User: The target is a bacterial GFA family protein.

Target sequence: MDNACSQDVILTGGCQCGAVRYALTMAPQNVHYCHCRMCQKAVGNVFASLAPVKKAALRWVKGKPGIYESSNVAQRGFCPACGTPLTFAYKASEWISVTLGSLDDPSAVRPERHYGVESQVPWLAIDDDLPRSRTDESQSPYLRGLVIHQHPDRSDA

Starting minibinder: NAERARERRRRFFTAIDELLRQDKRQGEGPASPRSIRLAREIVRMMRENPDLEEMGMMMFGLALIDALRRAGFPEEADALYRKYYQ

Modelled complex:
Amino acid sequence: MDNACSQDVILTGGCQCGAVRYALTMAPQNVHYCHCRMCQKAVGNVFASLAPVKKAALRWVKGKPGIYESSNVAQRGFCPACGTPLTFAYKASEWISVTLGSLDDPSAVRPERHYGVESQVPWLAIDDDLPRSRTDESQSPYLRGLVIHQHPDRSDA
Amino acid sequence: NAERARERRRRFFTAIDELLRQDKRQGEGPASPRSIRLAREIVRMMRENPDLEEMGMMMFGLALIDALRRAGFPEEADALYRKYYQ
């Protein structure tokens, strides 16, 4: 039973340049930090901050994101003009996350936990009491046959 | 309400984190009463909240299934395996 769906548009956001804009028609659930290496590379920061909604609750109201197939099972949306990372989703999931920094008001949501803490950079301190979970890519049904599309953590030379 | 939903999610993921820690410590040993209580609560919450089930499976998958099976919930573990992996 969904008692939280009370309005057509609840939150808005988009890229830095304004070419790609979205609207959310539900409150994000399970807002979280992700410390995994894939998220770090995808957003160019030492962690990602993500706000999940149902895919049906995200509407692109201006422009279209570019899509990077970060693995055979996952897609990351970004602005093709300015590069802002906008979304992450498993192809088979009903859920899609927007990046907290792409929200017009990032303070309208609050992280509830940390995932991927096995890859948290050692010098990063986020002083809160939120629950922290390790993750294992082989644990998820959405990762069946996973082939990651990420440069290894080494020099090619 | 939003606060109640957030607390329910927090309890759910905290219970999973603890069950997985207990399961790892036990190795091949028998499940503790605490593990059994945690597994029972997790199963109940997934039954009552399909979105929590999906989120839990997305994040923990086979580790959760195996821990539930070892904690005395093999039928529930098998049902999750069929639903998400077959």

All structures and binding outcomes here come from computation, not from experiments.

What does R9K, in the binder's first helix, do?

Model: It is predicted to impair binding. The binder's R9 lies against the target's Q29 and N30 and forms a salt bridge with E112, whereas the mutant cannot be placed reliably. Lysine keeps the charge, so arginine's reach and broad guanidinium group probably matter.

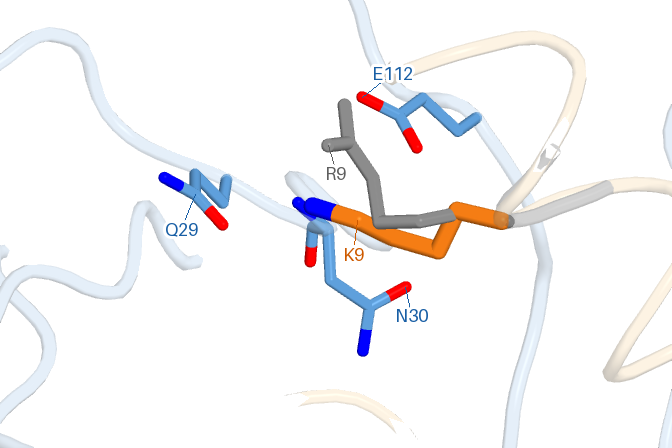
R9K overlaid on the earlier pose near Q29, N30 and E112, with the old side chain gray, the new one orange and target residues blue. Throughout, dashed lines are the polar contacts of just the one model drawn; some don't hold up in repeat predictions, and the text doesn't count them.

User: What about L62M in helix 4?

Model: This mutation is predicted to be neutral. L62 only grazes the target's S138 and Q139. Methionine rests against Q139 and makes a backbone hydrogen bond with S138, but without a clear gain, so leucine stays.

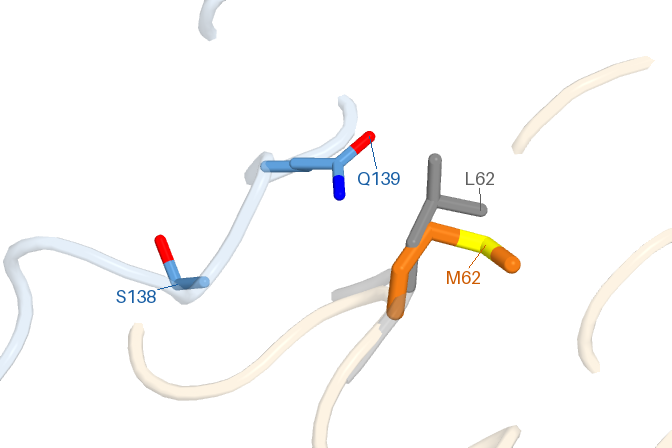
L62M beside the target's S138 and Q139.

User: And F60R in helix 3?

Model: F60R is expected to reduce affinity. The binder's F60 sits against the target's S133, and with arginine the model finds no dependable binding arrangement. A flexible, charged chain may be a poor substitute for a flat, nonpolar ring here.

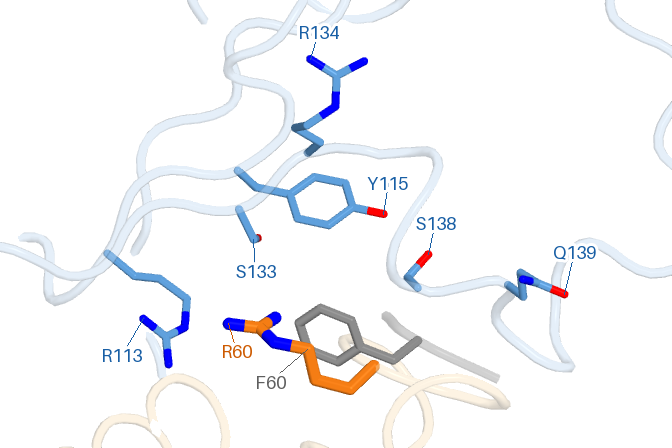
F60R with the target's R113, Y115, S133 and R134.

User: How does E54K, in the same helix, fare?

Model: It is computed to be unfavorable. The binder's E54 hydrogen bonds to the target's S93, W95 and Y142 and leans on W95, though it lies near the similarly charged E94. Lysine might ease that repulsion but cannot accept hydrogen bonds, which may explain why its placement is uncertain.

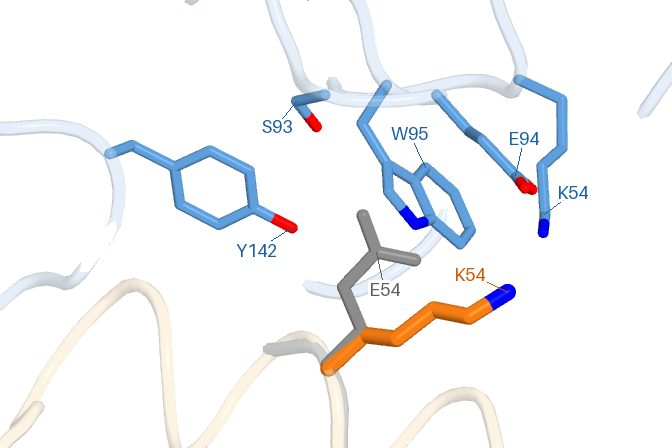
E54K overlaid on the earlier pose, with the target's K54, S93, E94, W95 and Y142.

User: What happens with D17N in helix 1?

Model: The prediction is that it impairs binding. D17 forms a salt bridge with the target's R113 and a hydrogen bond with S133. Asparagine is similar in size but uncharged, and the mutant has no well-defined pose, suggesting that the charge matters.

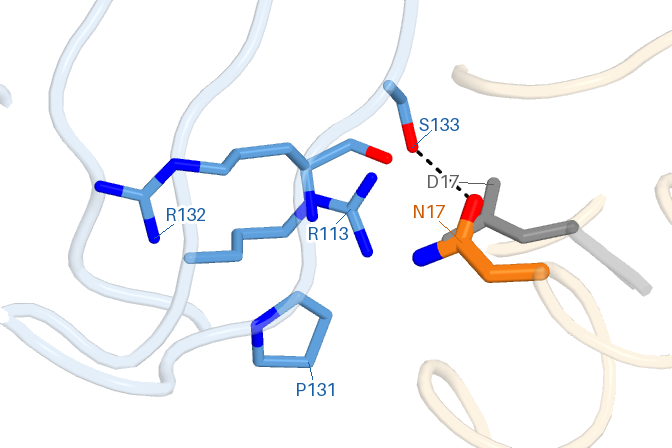
D17N near the target's R113, R132 and S133.

User: What does F60V do?

Model: It is predicted to be deleterious, and the modelled complex is unreliable. Valine is nonpolar, but probably too short to reproduce the ring's contact with the target's S133. Hydrophobicity alone seems insufficient.

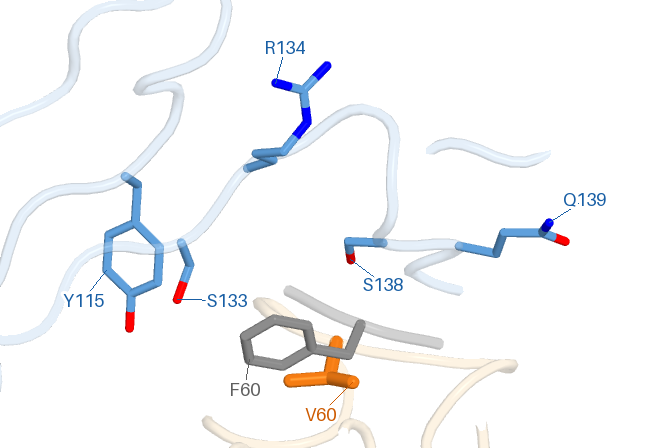
F60V with the target's Y115, S133 and R134.

User: And M55S in helix 3?

Model: Affinity is expected to fall. M55 nestles against the target's N30 and W95, while the serine mutant cannot be positioned with confidence. A small polar side chain likely leaves that surface uncovered.

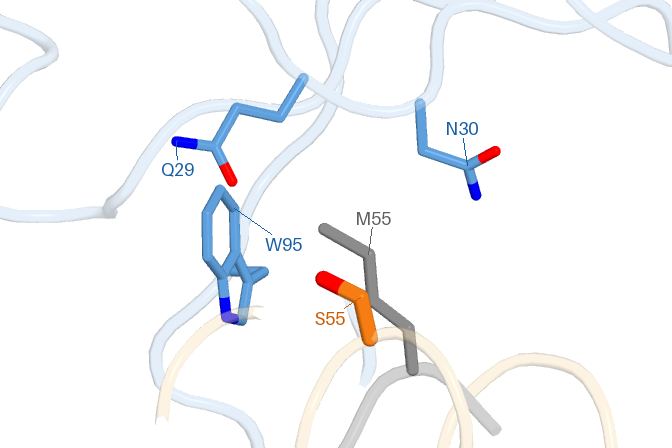
M55S beside the target's Q29, N30 and W95.

User: How about E54D?

Model: E54D is predicted to improve binding. Aspartate keeps the hydrogen bonds to the target's W95 and Y142 and remains near E94, while giving up the bond to S93 and the packing against W95. The contacts do not explain the gain, though a shorter acid has less flexibility to lose on binding. This mutant becomes the best design so far.

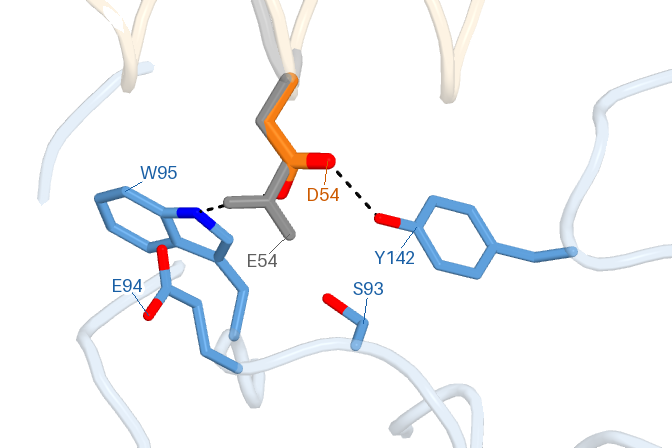
E54D among the target's S93, E94, W95 and Y142.

User: With that in place, what does D17E do?

Model: It is computed to be unfavorable. Glutamate keeps the salt bridge to the target's R113 and the hydrogen bond to S133, and also packs against S133. Elsewhere, however, the binder's D54 and M58 lose contacts with W95, and F60 loses Y115. The longer chain may nudge the binder out of register, so both length and charge appear to count.

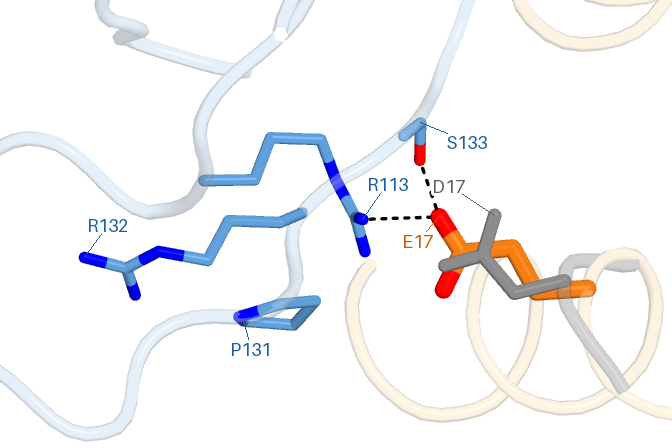
D17E near the target's R113, R132 and S133.

User: What about F13D in helix 1?

Model: This is predicted to be strongly deleterious. F13 lies against the target's N30 and R113, and aspartate leaves no trustworthy pose. Although an acid could in principle pair with R113, this spot seems to need the ring's broad surface.

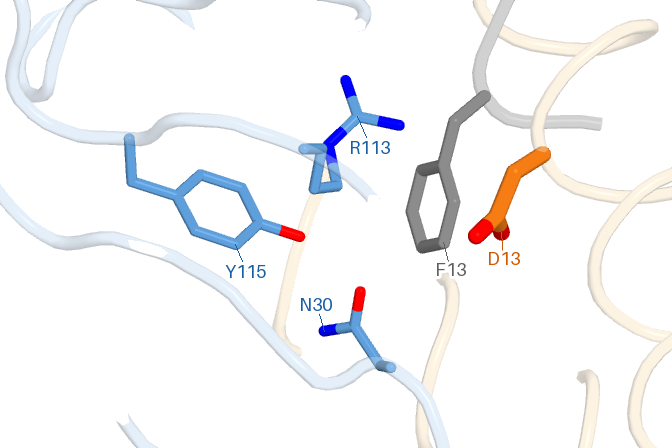
F13D with the target's N30, R113 and Y115.

User: And D51Q in helix 3?

Model: D51Q is expected to reduce affinity sharply. The binder's D51 forms a salt bridge with the target's K54 and touches W95, close to the acidic E94. The mutant's position is uncertain, but losing the salt bridge plausibly outweighs any relief from repulsion.

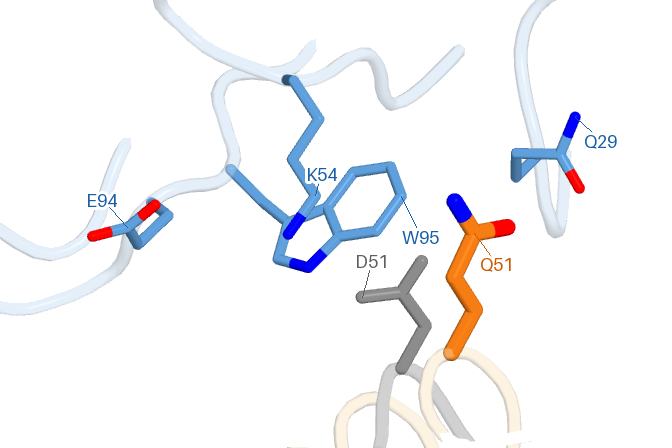
D51Q near the target's K54, E94 and W95.

User: How does M55F fare?

Model: It is predicted to be highly beneficial. Phenylalanine keeps methionine's contacts with the target's Q29, N30 and W95 and also reaches P52. The binder shifts, bringing its F13 against Y115 and D17 against S133. Its R6 moves away from the like-charged R110, although K24 approaches R134, R9 loses packing on Q29, and D54 loses its hydrogen bond to W95.

Together with the serine result, this suggests that the patch rewards a large nonpolar side chain. The best design so far now carries E54D and M55F.

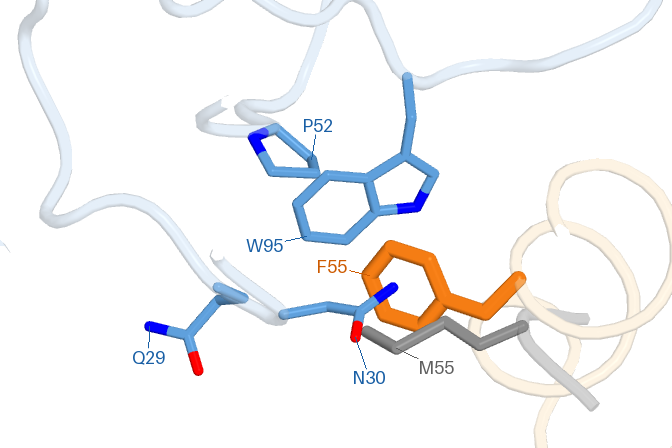
M55F with the target's Q29, N30, P52 and W95.

User: What does K83R in helix 5 do?

Model: Predicted binding is essentially unchanged. Either side chain only brushes the target's A92, as fits a peripheral position. The binder's R9 regains packing on Q29 without evident benefit, and lysine is retained.

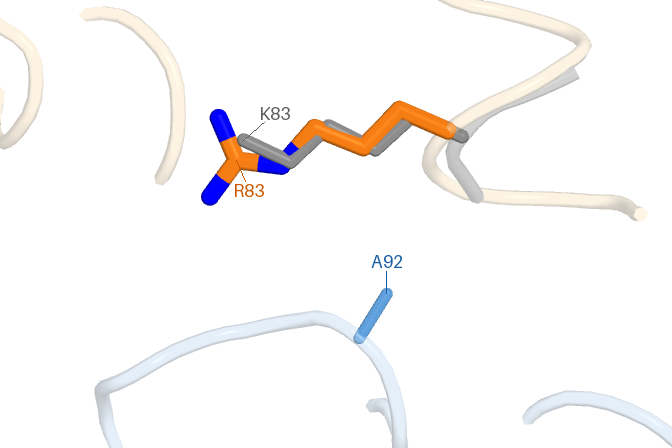
K83R beside the target's A92.

User: And F60Y?

Model: It is computed to be very unfavorable. F60 at this stage rests on the target's Y115, S133 and T135, whereas tyrosine only skims R113 and Q139. The binder shifts, and despite some new contacts, its F13 leaves Y115 and its R9 and D17 lose hydrogen bonds to Q29 and S133. The added hydroxyl may not fit, implying that this site selects for phenylalanine's particular shape and nonpolar character.

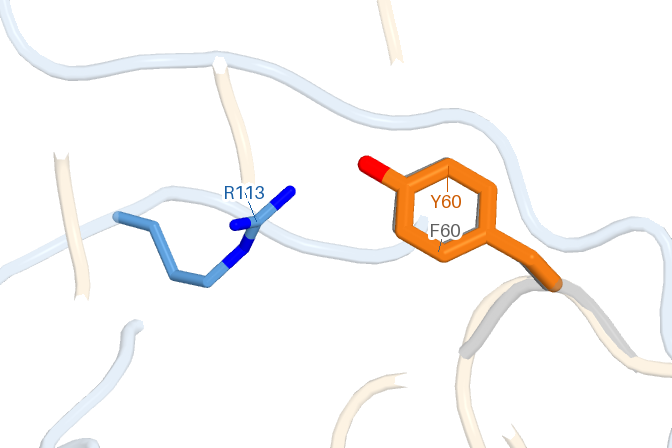
F60Y near the target's R113, with the old binder overlaid on the new pose.

User: What about M59P in helix 3?

Model: M59P is expected to enhance affinity. Methionine touches the target's H32 and Y115, and proline keeps only Y115. The binder's R6 also loses its salt bridge and packing with E112, and D54 loses a hydrogen bond to the E94 backbone. These losses do not account for the gain. Proline often disrupts helices, but here its compact ring may fit well or steady the local backbone. It joins E54D and M55F in the best design so far.

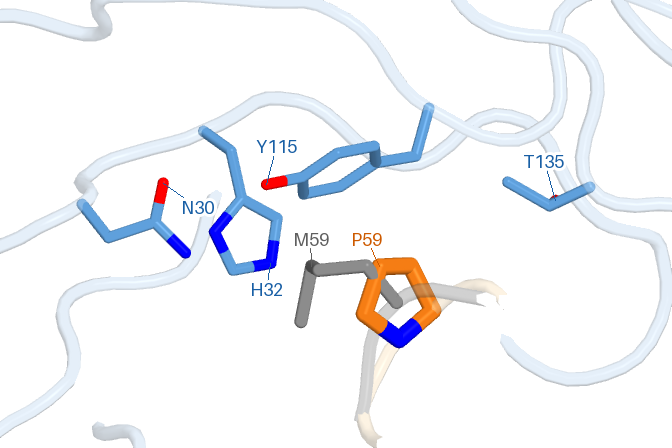
M59P with the target's N30, H32, Y115 and T135.

User: How does D54S do?

Model: Binding is predicted to be impaired. The binder's D54 now hydrogen bonds to the target's S93 and packs against S93 and W95, while serine keeps only the W95 contact. It is probably too short to engage this polar edge as aspartate does, so D54 stays.

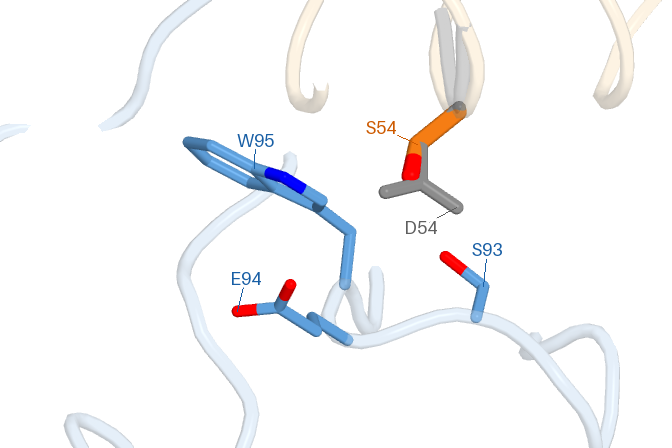
D54S near the target's S93, E94 and W95.

User: And P59H?

Model: It is predicted to be strongly deleterious. Histidine keeps proline's contact with the target's Y115, adds packing on H32 and hydrogen bonds to N30. The binder's F55 and F60 also gain contacts with P52 and Y115. These additions leave the decline unexplained, though burying a bulky polar ring or losing proline's rigidity could be costly.

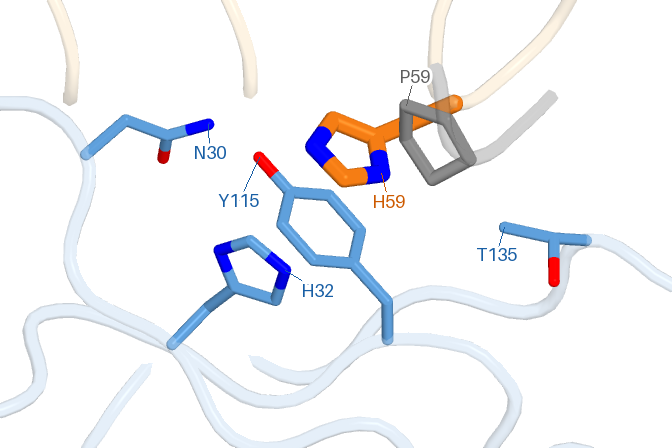
P59H with the target's N30, H32, Y115 and T135.

User: Which design comes out best overall?

Model: The one carrying E54D, M55F and M59P, all in helix 3. It is predicted to bind far better than the starting design, with a confidently modelled interface.

Final sequence: NAERARERRRRFFTAIDELLRQDKRQGEGPASPRSIRLAREIVRMMRENPDLEDFGMMPFGLALIDALRRAGFPEEADALYRKYYQ

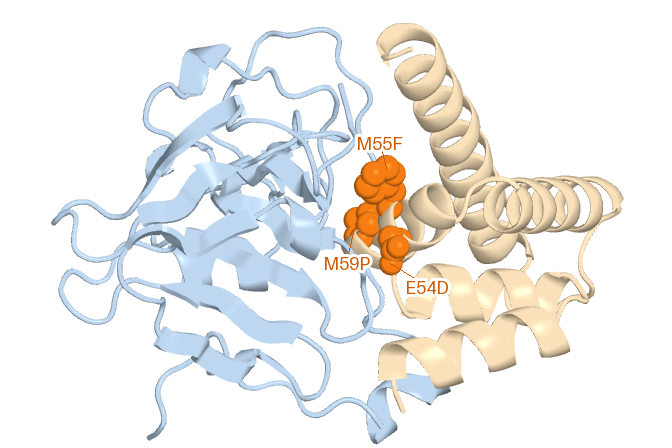
The final complex, with the target pale blue, the binder pale orange and side chains that differ from the start as orange spheres.

User: What does this target want from a binder?

Model: The predictions favor phenylalanine at three binder positions: F13 against the target's N30, R113 and Y115, F55 against N30 and W95, and F60 against S133 and T135. Compact P59 suits the spot beside Y115.

Around these, they favor well-matched polar partners: the binder's R9 with the target's E112, D17 with R113 and S133, D51 with K54 and W95, and D54 with S93 and W95. Helices 4 and 5 add modelled contacts, notably around the target's Y142, but the mutations tried there, at 62 and 83, are predicted to be neutral.

The predictions argue against removing the charge at 17 or 51, putting lysine or serine at 54, using small polar residues at 13 or 55, and placing histidine at 59. Even the conservative R9K, D17E and F60Y are expected to reduce affinity, so reach and shape appear to matter alongside chemical class.